Mutations in a minibinder against a Fulvivirga STAS/SEC14 domain-containing protein

The target was a STAS/SEC14 domain-containing protein from Fulvivirga.

Target sequence: MRLFSHEKLTISVEETQGLKYIKEEWSGILTSTIFHKLIYQSLDIYKKELKALKGKNDHFLLLADVSKLELISSKDIEWLTDEINPKYEELGFTKQAVIVPKSQMAQTTVAEYEGQTGGFDTKMFTDELAAKRWFLSLKNEE

Starting minibinder sequence: GLEAMYERFMAMLEEMLAAANGPPREVAAMVERLFAYALEVLERIEELKLTDPELGERMHRAVIKALREGDELYKIDMQKIQEMEENQ

A model of the two together, with the target as the first chain:
Amino acid sequence: MRLFSHEKLTISVEETQGLKYIKEEWSGILTSTIFHKLIYQSLDIYKKELKALKGKNDHFLLLADVSKLELISSKDIEWLTDEINPKYEELGFTKQAVIVPKSQMAQTTVAEYEGQTGGFDTKMFTDELAAKRWFLSLKNEE
Amino acid sequence: GLEAMYERFMAMLEEMLAAANGPPREVAAMVERLFAYALEVLERIEELKLTDPELGERMHRAVIKALREGDELYKIDMQKIQEMEENQ
Repeated sequence: MRLFSHEKLTISVEETQGLKYIKEEWSGILTSTIFHKLIYQSLDIYKKELKALKGKNDHFLLLADVSKLELISSKDIEWLTDEINPKYEELGFTKQAVIVPKSQMAQTTVAEYEGQTGGFDTKMFTDELAAKRWFLSLKNEE
Repeated sequence: GLEAMYERFMAMLEEMLAAANGPPREVAAMVERLFAYALEVLERIEELKLTDPELGERMHRAVIKALREGDELYKIDMQKIQEMEENQ
């Protein structure tokens, strides 16, 4: 089910073997103005929608597909970590799978994000199938 | 202003290309600085497009082309850095 559509970002509810997760697809070059705007729009969507989507699990699962991301600044990665990750945690997100960018210039910056977790556990994957297997493994741990 | 920022960006590109065969860590660092500055220039180019769309699009394409050249160098030099570390 699509929740949001923009040139640089789509957000949808996806499902794998009965397990629901949020999928974000980011693409292109993200200047700070556009990135901040889209992040705050996503937060507004999640505030309205995620309670209905949460179900029995205490985990919201996020798949951030940044395979088509071309460039984002290190300053915006720091901003995301410092200002936005606490807001995601407050909404109930606990796990994030990131599909790494194909662009080398984006890969290095996105790698800085890994391991900055508080309560928002993030892992990097080269493909979506591996990320889904990780999500399914969390189901077995309940 | 944007004209001065754009001229600086193009000077950074020329320096990067002139030094492209240099030590991989130094070239990679030059490319990273180019990438960071390009995002600032692109912010201003987006503002320019509101008042002069033809010039804005021309400048945007030039910055994108430069970023692609930088990305190709970055791939090469990051691979060289990785190989150097594996040989330690």

All structures and changes in binding described here were predicted by computer, and none was measured.

The first candidate placed glycine at Arg44, in the binder's second helix, and computed binding was essentially unchanged. Neither residue made lasting contact with the target, which probably explains the tolerance. The starting design remained the running best.

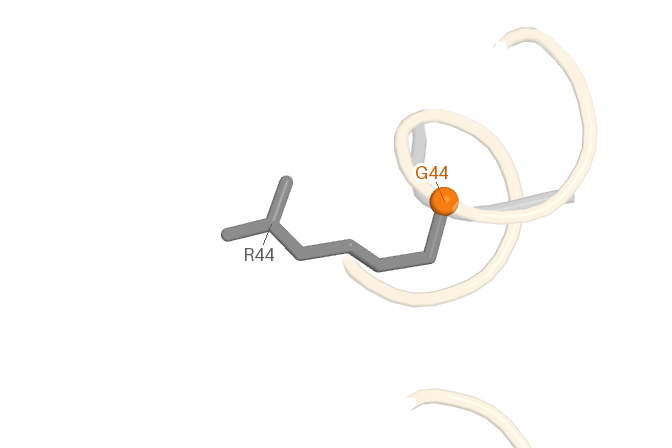
Glycine (orange) in place of Arg44 (gray), with target residues, blue in these close-ups, too distant to appear. Dashes in these pictures mark polar contacts in a single prediction; a bond that most other predictions lack is treated as absent in the text.

Glutamate in place of Phe35, also in the second helix, gave a much poorer predicted binder. The phenylalanine had rested against the target's Leu71 and Met105, whereas the mutant could not be placed reliably on the target. A charged carboxylate is costly to bury and was probably ill suited to this hydrophobic patch.

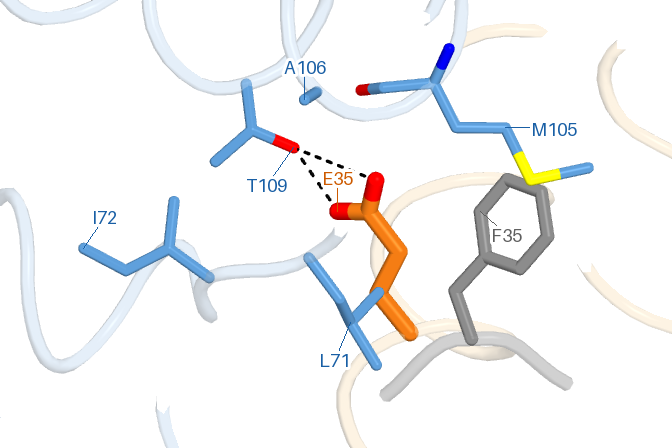
Glutamate in place of Phe35, near the target's Leu71, Ile72 and Met105.

With methionine in place of Lys49, in the same helix, computed binding went up. Neither side chain touched the target steadily, but the binder's Glu46 now lay against the target's Thr31 and hydrogen-bonded to it, and the binder's Asp71 gained a hydrogen bond to the target's Ser103. The effect appeared indirect, perhaps because removing a nearby positive charge freed Glu46. This candidate became the running best.

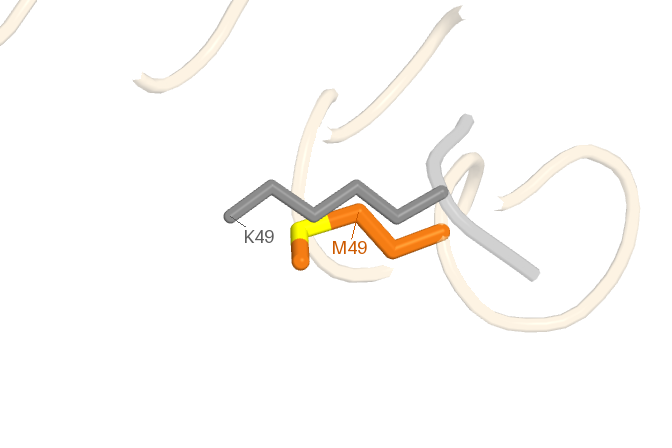
Methionine in place of Lys49, with no target residue near enough to draw.

Computed binding fell sharply with valine in place of Glu46. Besides its hydrogen bond to the target's Thr31, the glutamate had packed against that residue and Ile34. Valine has no polar group to receive such a bond, a likely reason why the mutant had no dependable bound model.

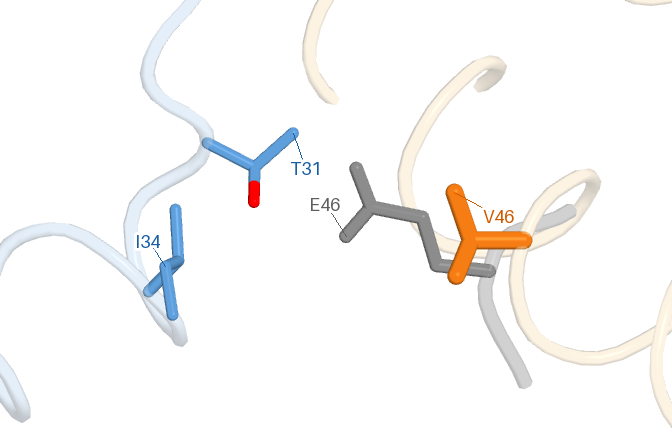
Valine in place of Glu46, beside the target's Thr31 and Ile34.

Leucine in place of Glu43, a turn earlier in the helix, made a poorer predicted binder. The glutamate had hydrogen-bonded to the backbone of the target's Ser32 and Thr33 and to the Thr33 side chain. Leucine lay against Thr31 and Thr33 but formed none of these bonds. Exposed backbone amides at the start of a helix, as here, welcome a carboxylate, and nonpolar contact seemed an inadequate replacement.

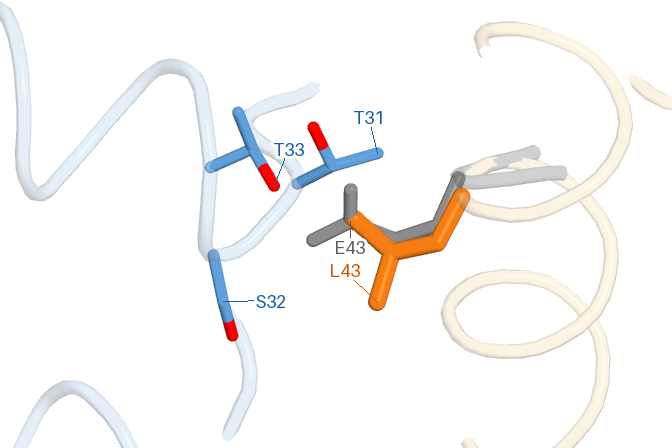
Leucine in place of Glu43, beside the target's Thr31, Ser32 and Thr33.

A candidate with arginine in place of Leu39, in the second helix, was predicted to bind far less well. The leucine had nestled against the target's loop residues Leu71, Ile72 and Ser73, and without it the predicted arrangement of the two proteins was uncertain. Arginine was probably too long and too polar for this largely hydrophobic site.

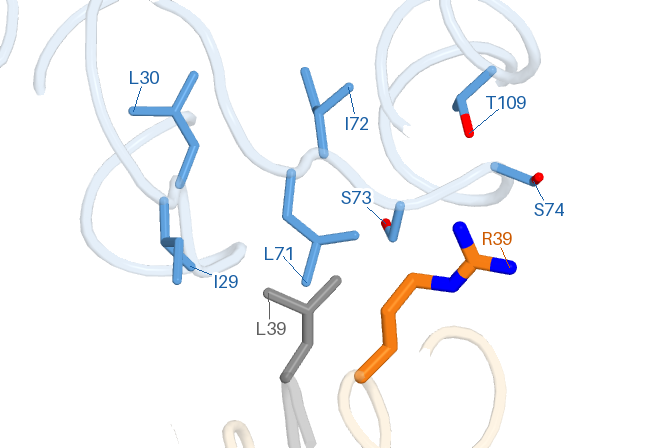
Arginine in place of Leu39, with target residues including Leu71, Ile72 and Ser73.

Phenylalanine in place of Leu39 also sent computed binding steeply down. The ring met the same target residues, but the binder's Glu43 lost its packing against the target's Thr33, and the binder's Tyr74 lost its hydrogen bond to the target's Thr108. Both replacements were larger than leucine, which suggested a site with little spare room even for a hydrophobic group.

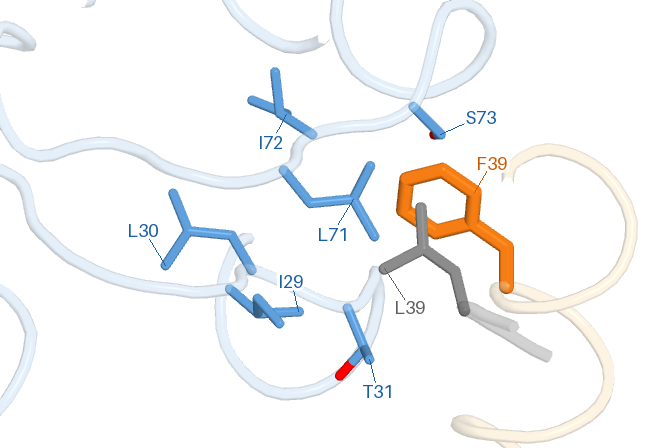
Phenylalanine in place of Leu39, with target residues including Ile29, Leu71, Ile72 and Ser73.

Leucine in place of Glu46 produced a far poorer predicted binder. As with valine, no convincing complex emerged. Since hydrophobic side chains of different sizes fared alike, the missing feature was probably the carboxylate and its hydrogen bond to the target's Thr31.

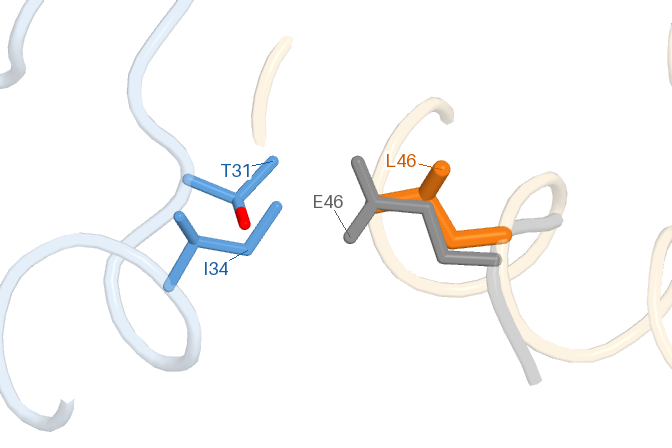
Leucine in place of Glu46, beside the target's Thr31 and Ile34.

In the third helix, glutamate in place of Tyr74 lowered computed binding. The tyrosine had covered the target's Gln104 and Met105 and hydrogen-bonded to Thr108, whereas glutamate retained contact only with Gln104. It apparently could match neither the broad face of the ring nor the reach of its hydroxyl.

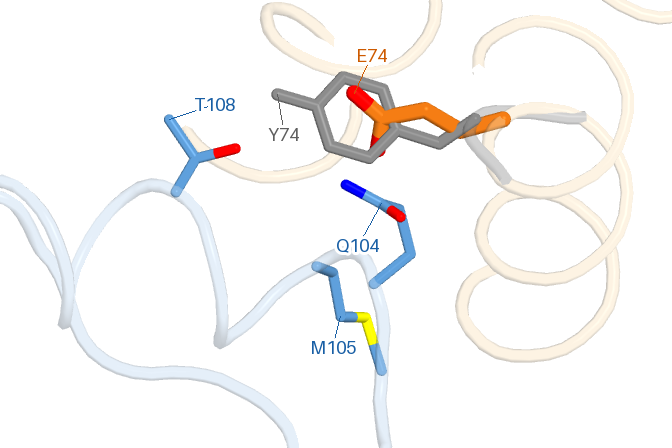
Glutamate in place of Tyr74, near the target's Gln104, Met105 and Thr108.

With arginine in place of Leu42, in the second helix, computed binding dropped a long way. The leucine had only grazed the target's Ile29 and Thr31, yet the mutant had no well-defined position on the target. A long, charged side chain may have disturbed the local fit, although such light contacts did not account for the size of the loss.

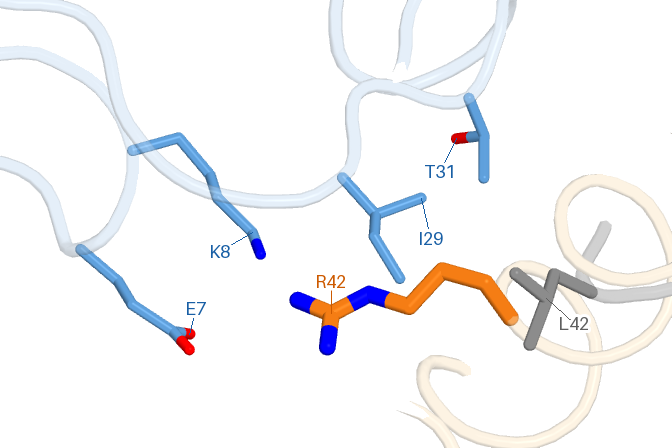
Arginine in place of Leu42, near the target's Glu7, Lys8, Ile29 and Thr31.

Valine in place of Ile64, in the third helix, yielded a better predicted binder. Both residues packed against the target's Ile29, so the contacts offered no clear explanation, though the smaller side chain may have fitted more comfortably. Val64 joined Met49 in the running best.

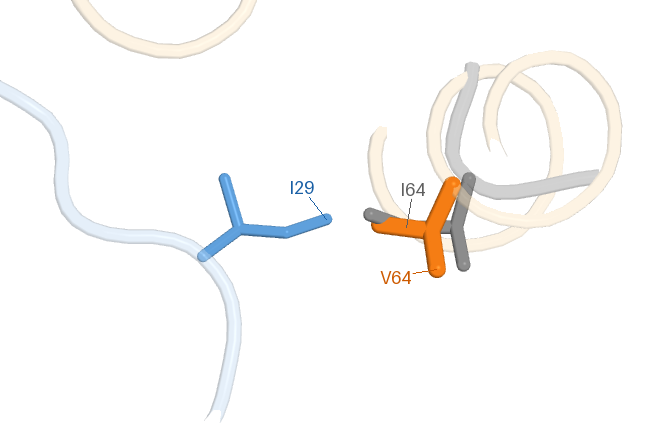
Valine in place of Ile64, beside the target's Ile29.

Computed binding rose with glutamine in place of Val31, in the second helix. Neither residue engaged the target consistently, but the binder's Leu39 regained a contact with the target's Ile72 seen in earlier designs. Glutamine favors helices more than valine does and may have subtly adjusted this one. The mutation was carried into the running best.

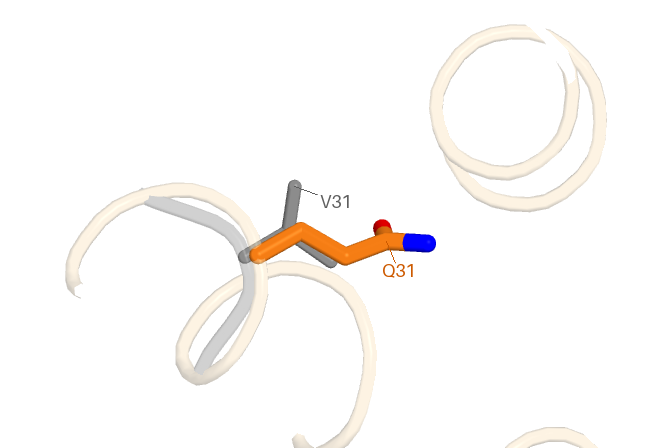
Glutamine in place of Val31, with no target residue near enough to draw.

The candidate with lysine in place of Arg68, in the third helix, was a poorer predicted binder. Lysine preserved the salt bridge with the target's Glu70, and the binder's Leu42 gained packing against the target's Ile29, so the contacts left the decline unexplained. Arginine's broader guanidinium group may simply have paired better with the carboxylate.

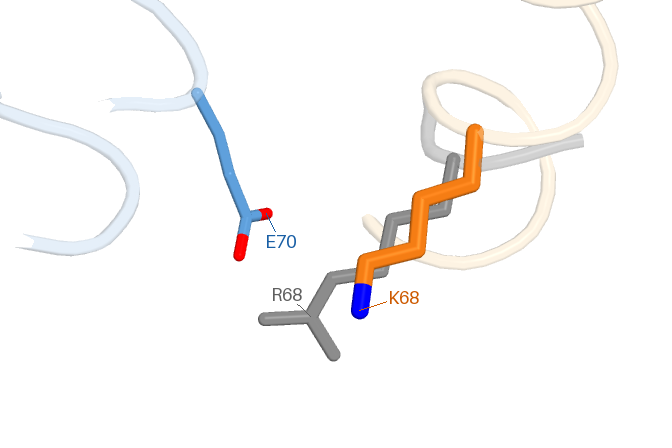
Lysine in place of Arg68, beside the target's Glu70.

Leucine in place of Met78, further along that helix, greatly reduced computed binding. Methionine had lain against the target's Gln104, which leucine only brushed. The binder's Leu67 also lost contact with the target's Leu71, and the binder's Asp71 lost hydrogen bonds to the target's Ser103 and the Gln104 backbone. The longer, flexible methionine may have helped seat the whole helix.

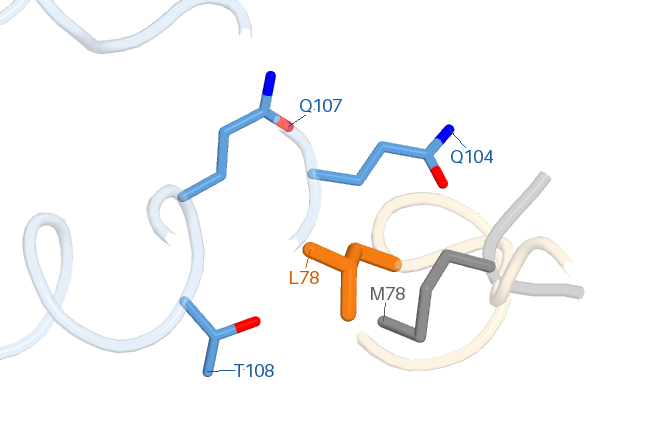
Leucine in place of Met78, near the target's Gln104, Gln107 and Thr108.

Arginine in place of Ala11, in the first helix, left computed binding about level. Neither residue had a persistent partner on the target, so the added charge presumably had little to act on. The mutation was not retained.

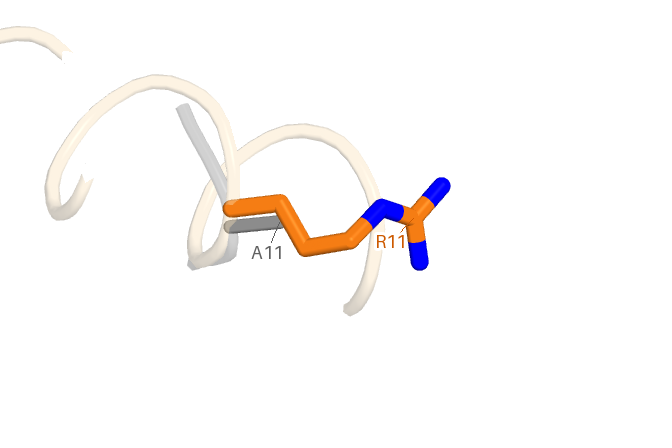
Arginine in place of Ala11, with no target residue near enough to draw.

Alanine in place of Leu42 made a much poorer predicted binder. The alanine packed against the target's Ile29, as the binder's Leu67 now did too. However, the binder's Leu39 lost contact with the target's Ile72, and the binder's Glu43 lost its bonds to the backbone of the target's Ser32 and Thr33. Taken with the arginine result, this suggested that a medium-sized hydrophobic residue here held its neighbors in position.

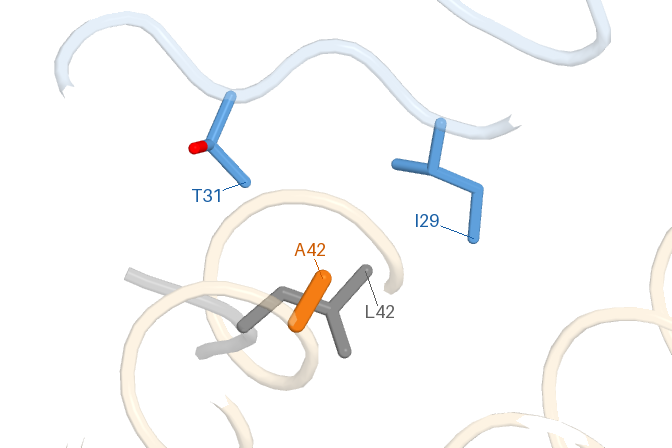
Alanine in place of Leu42, near the target's Ile29 and Thr31.

The best design overall carried glutamine in place of Val31, methionine in place of Lys49 and valine in place of Ile64. It was a far better predicted binder than the starting design, and its interface was modelled with confidence.

Final sequence: GLEAMYERFMAMLEEMLAAANGPPREVAAMQERLFAYALEVLERIEELMLTDPELGERMHRAVVKALREGDELYKIDMQKIQEMEENQ

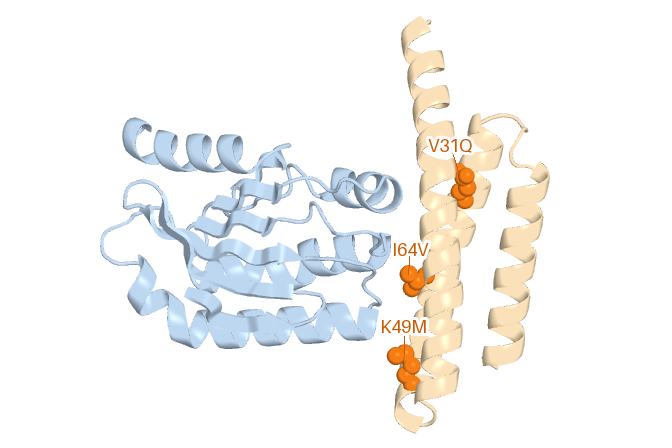
The final complex, with the target pale blue, the binder pale orange and the side chains that differ from the start as orange spheres.

The predictions favored a closely fitted hydrophobic center flanked by polar anchors. On the binder's second helix, this meant an aromatic Phe35 against the target's Leu71 and Met105, and a leucine-sized residue at position 39 against the target's Leu71, Ile72 and Ser73. The carboxylates of the binder's Glu43 and Glu46 served the target's Thr31 to Thr33, with Leu42 apparently supporting them.

On the third helix, the predictions favored a compact Val64 against the target's Ile29, arginine at position 68 opposite the target's Glu70, and Tyr74 and Met78 over the target's Gln104, with the tyrosine hydroxyl reaching Thr108. The binder's Leu67, Asp71 and Lys75 also contacted the target but were never varied.

The predictions disfavored charge at binder positions 35, 39, 42 and 74, extra bulk at 39, truncation at 42, and hydrophobic replacements for Glu43 or Glu46. Even conservative exchanges at Arg68 and Met78 lowered computed binding. Its gains came instead from a small trim at position 64 and from Gln31 and Met49, neither of which steadily touched the target.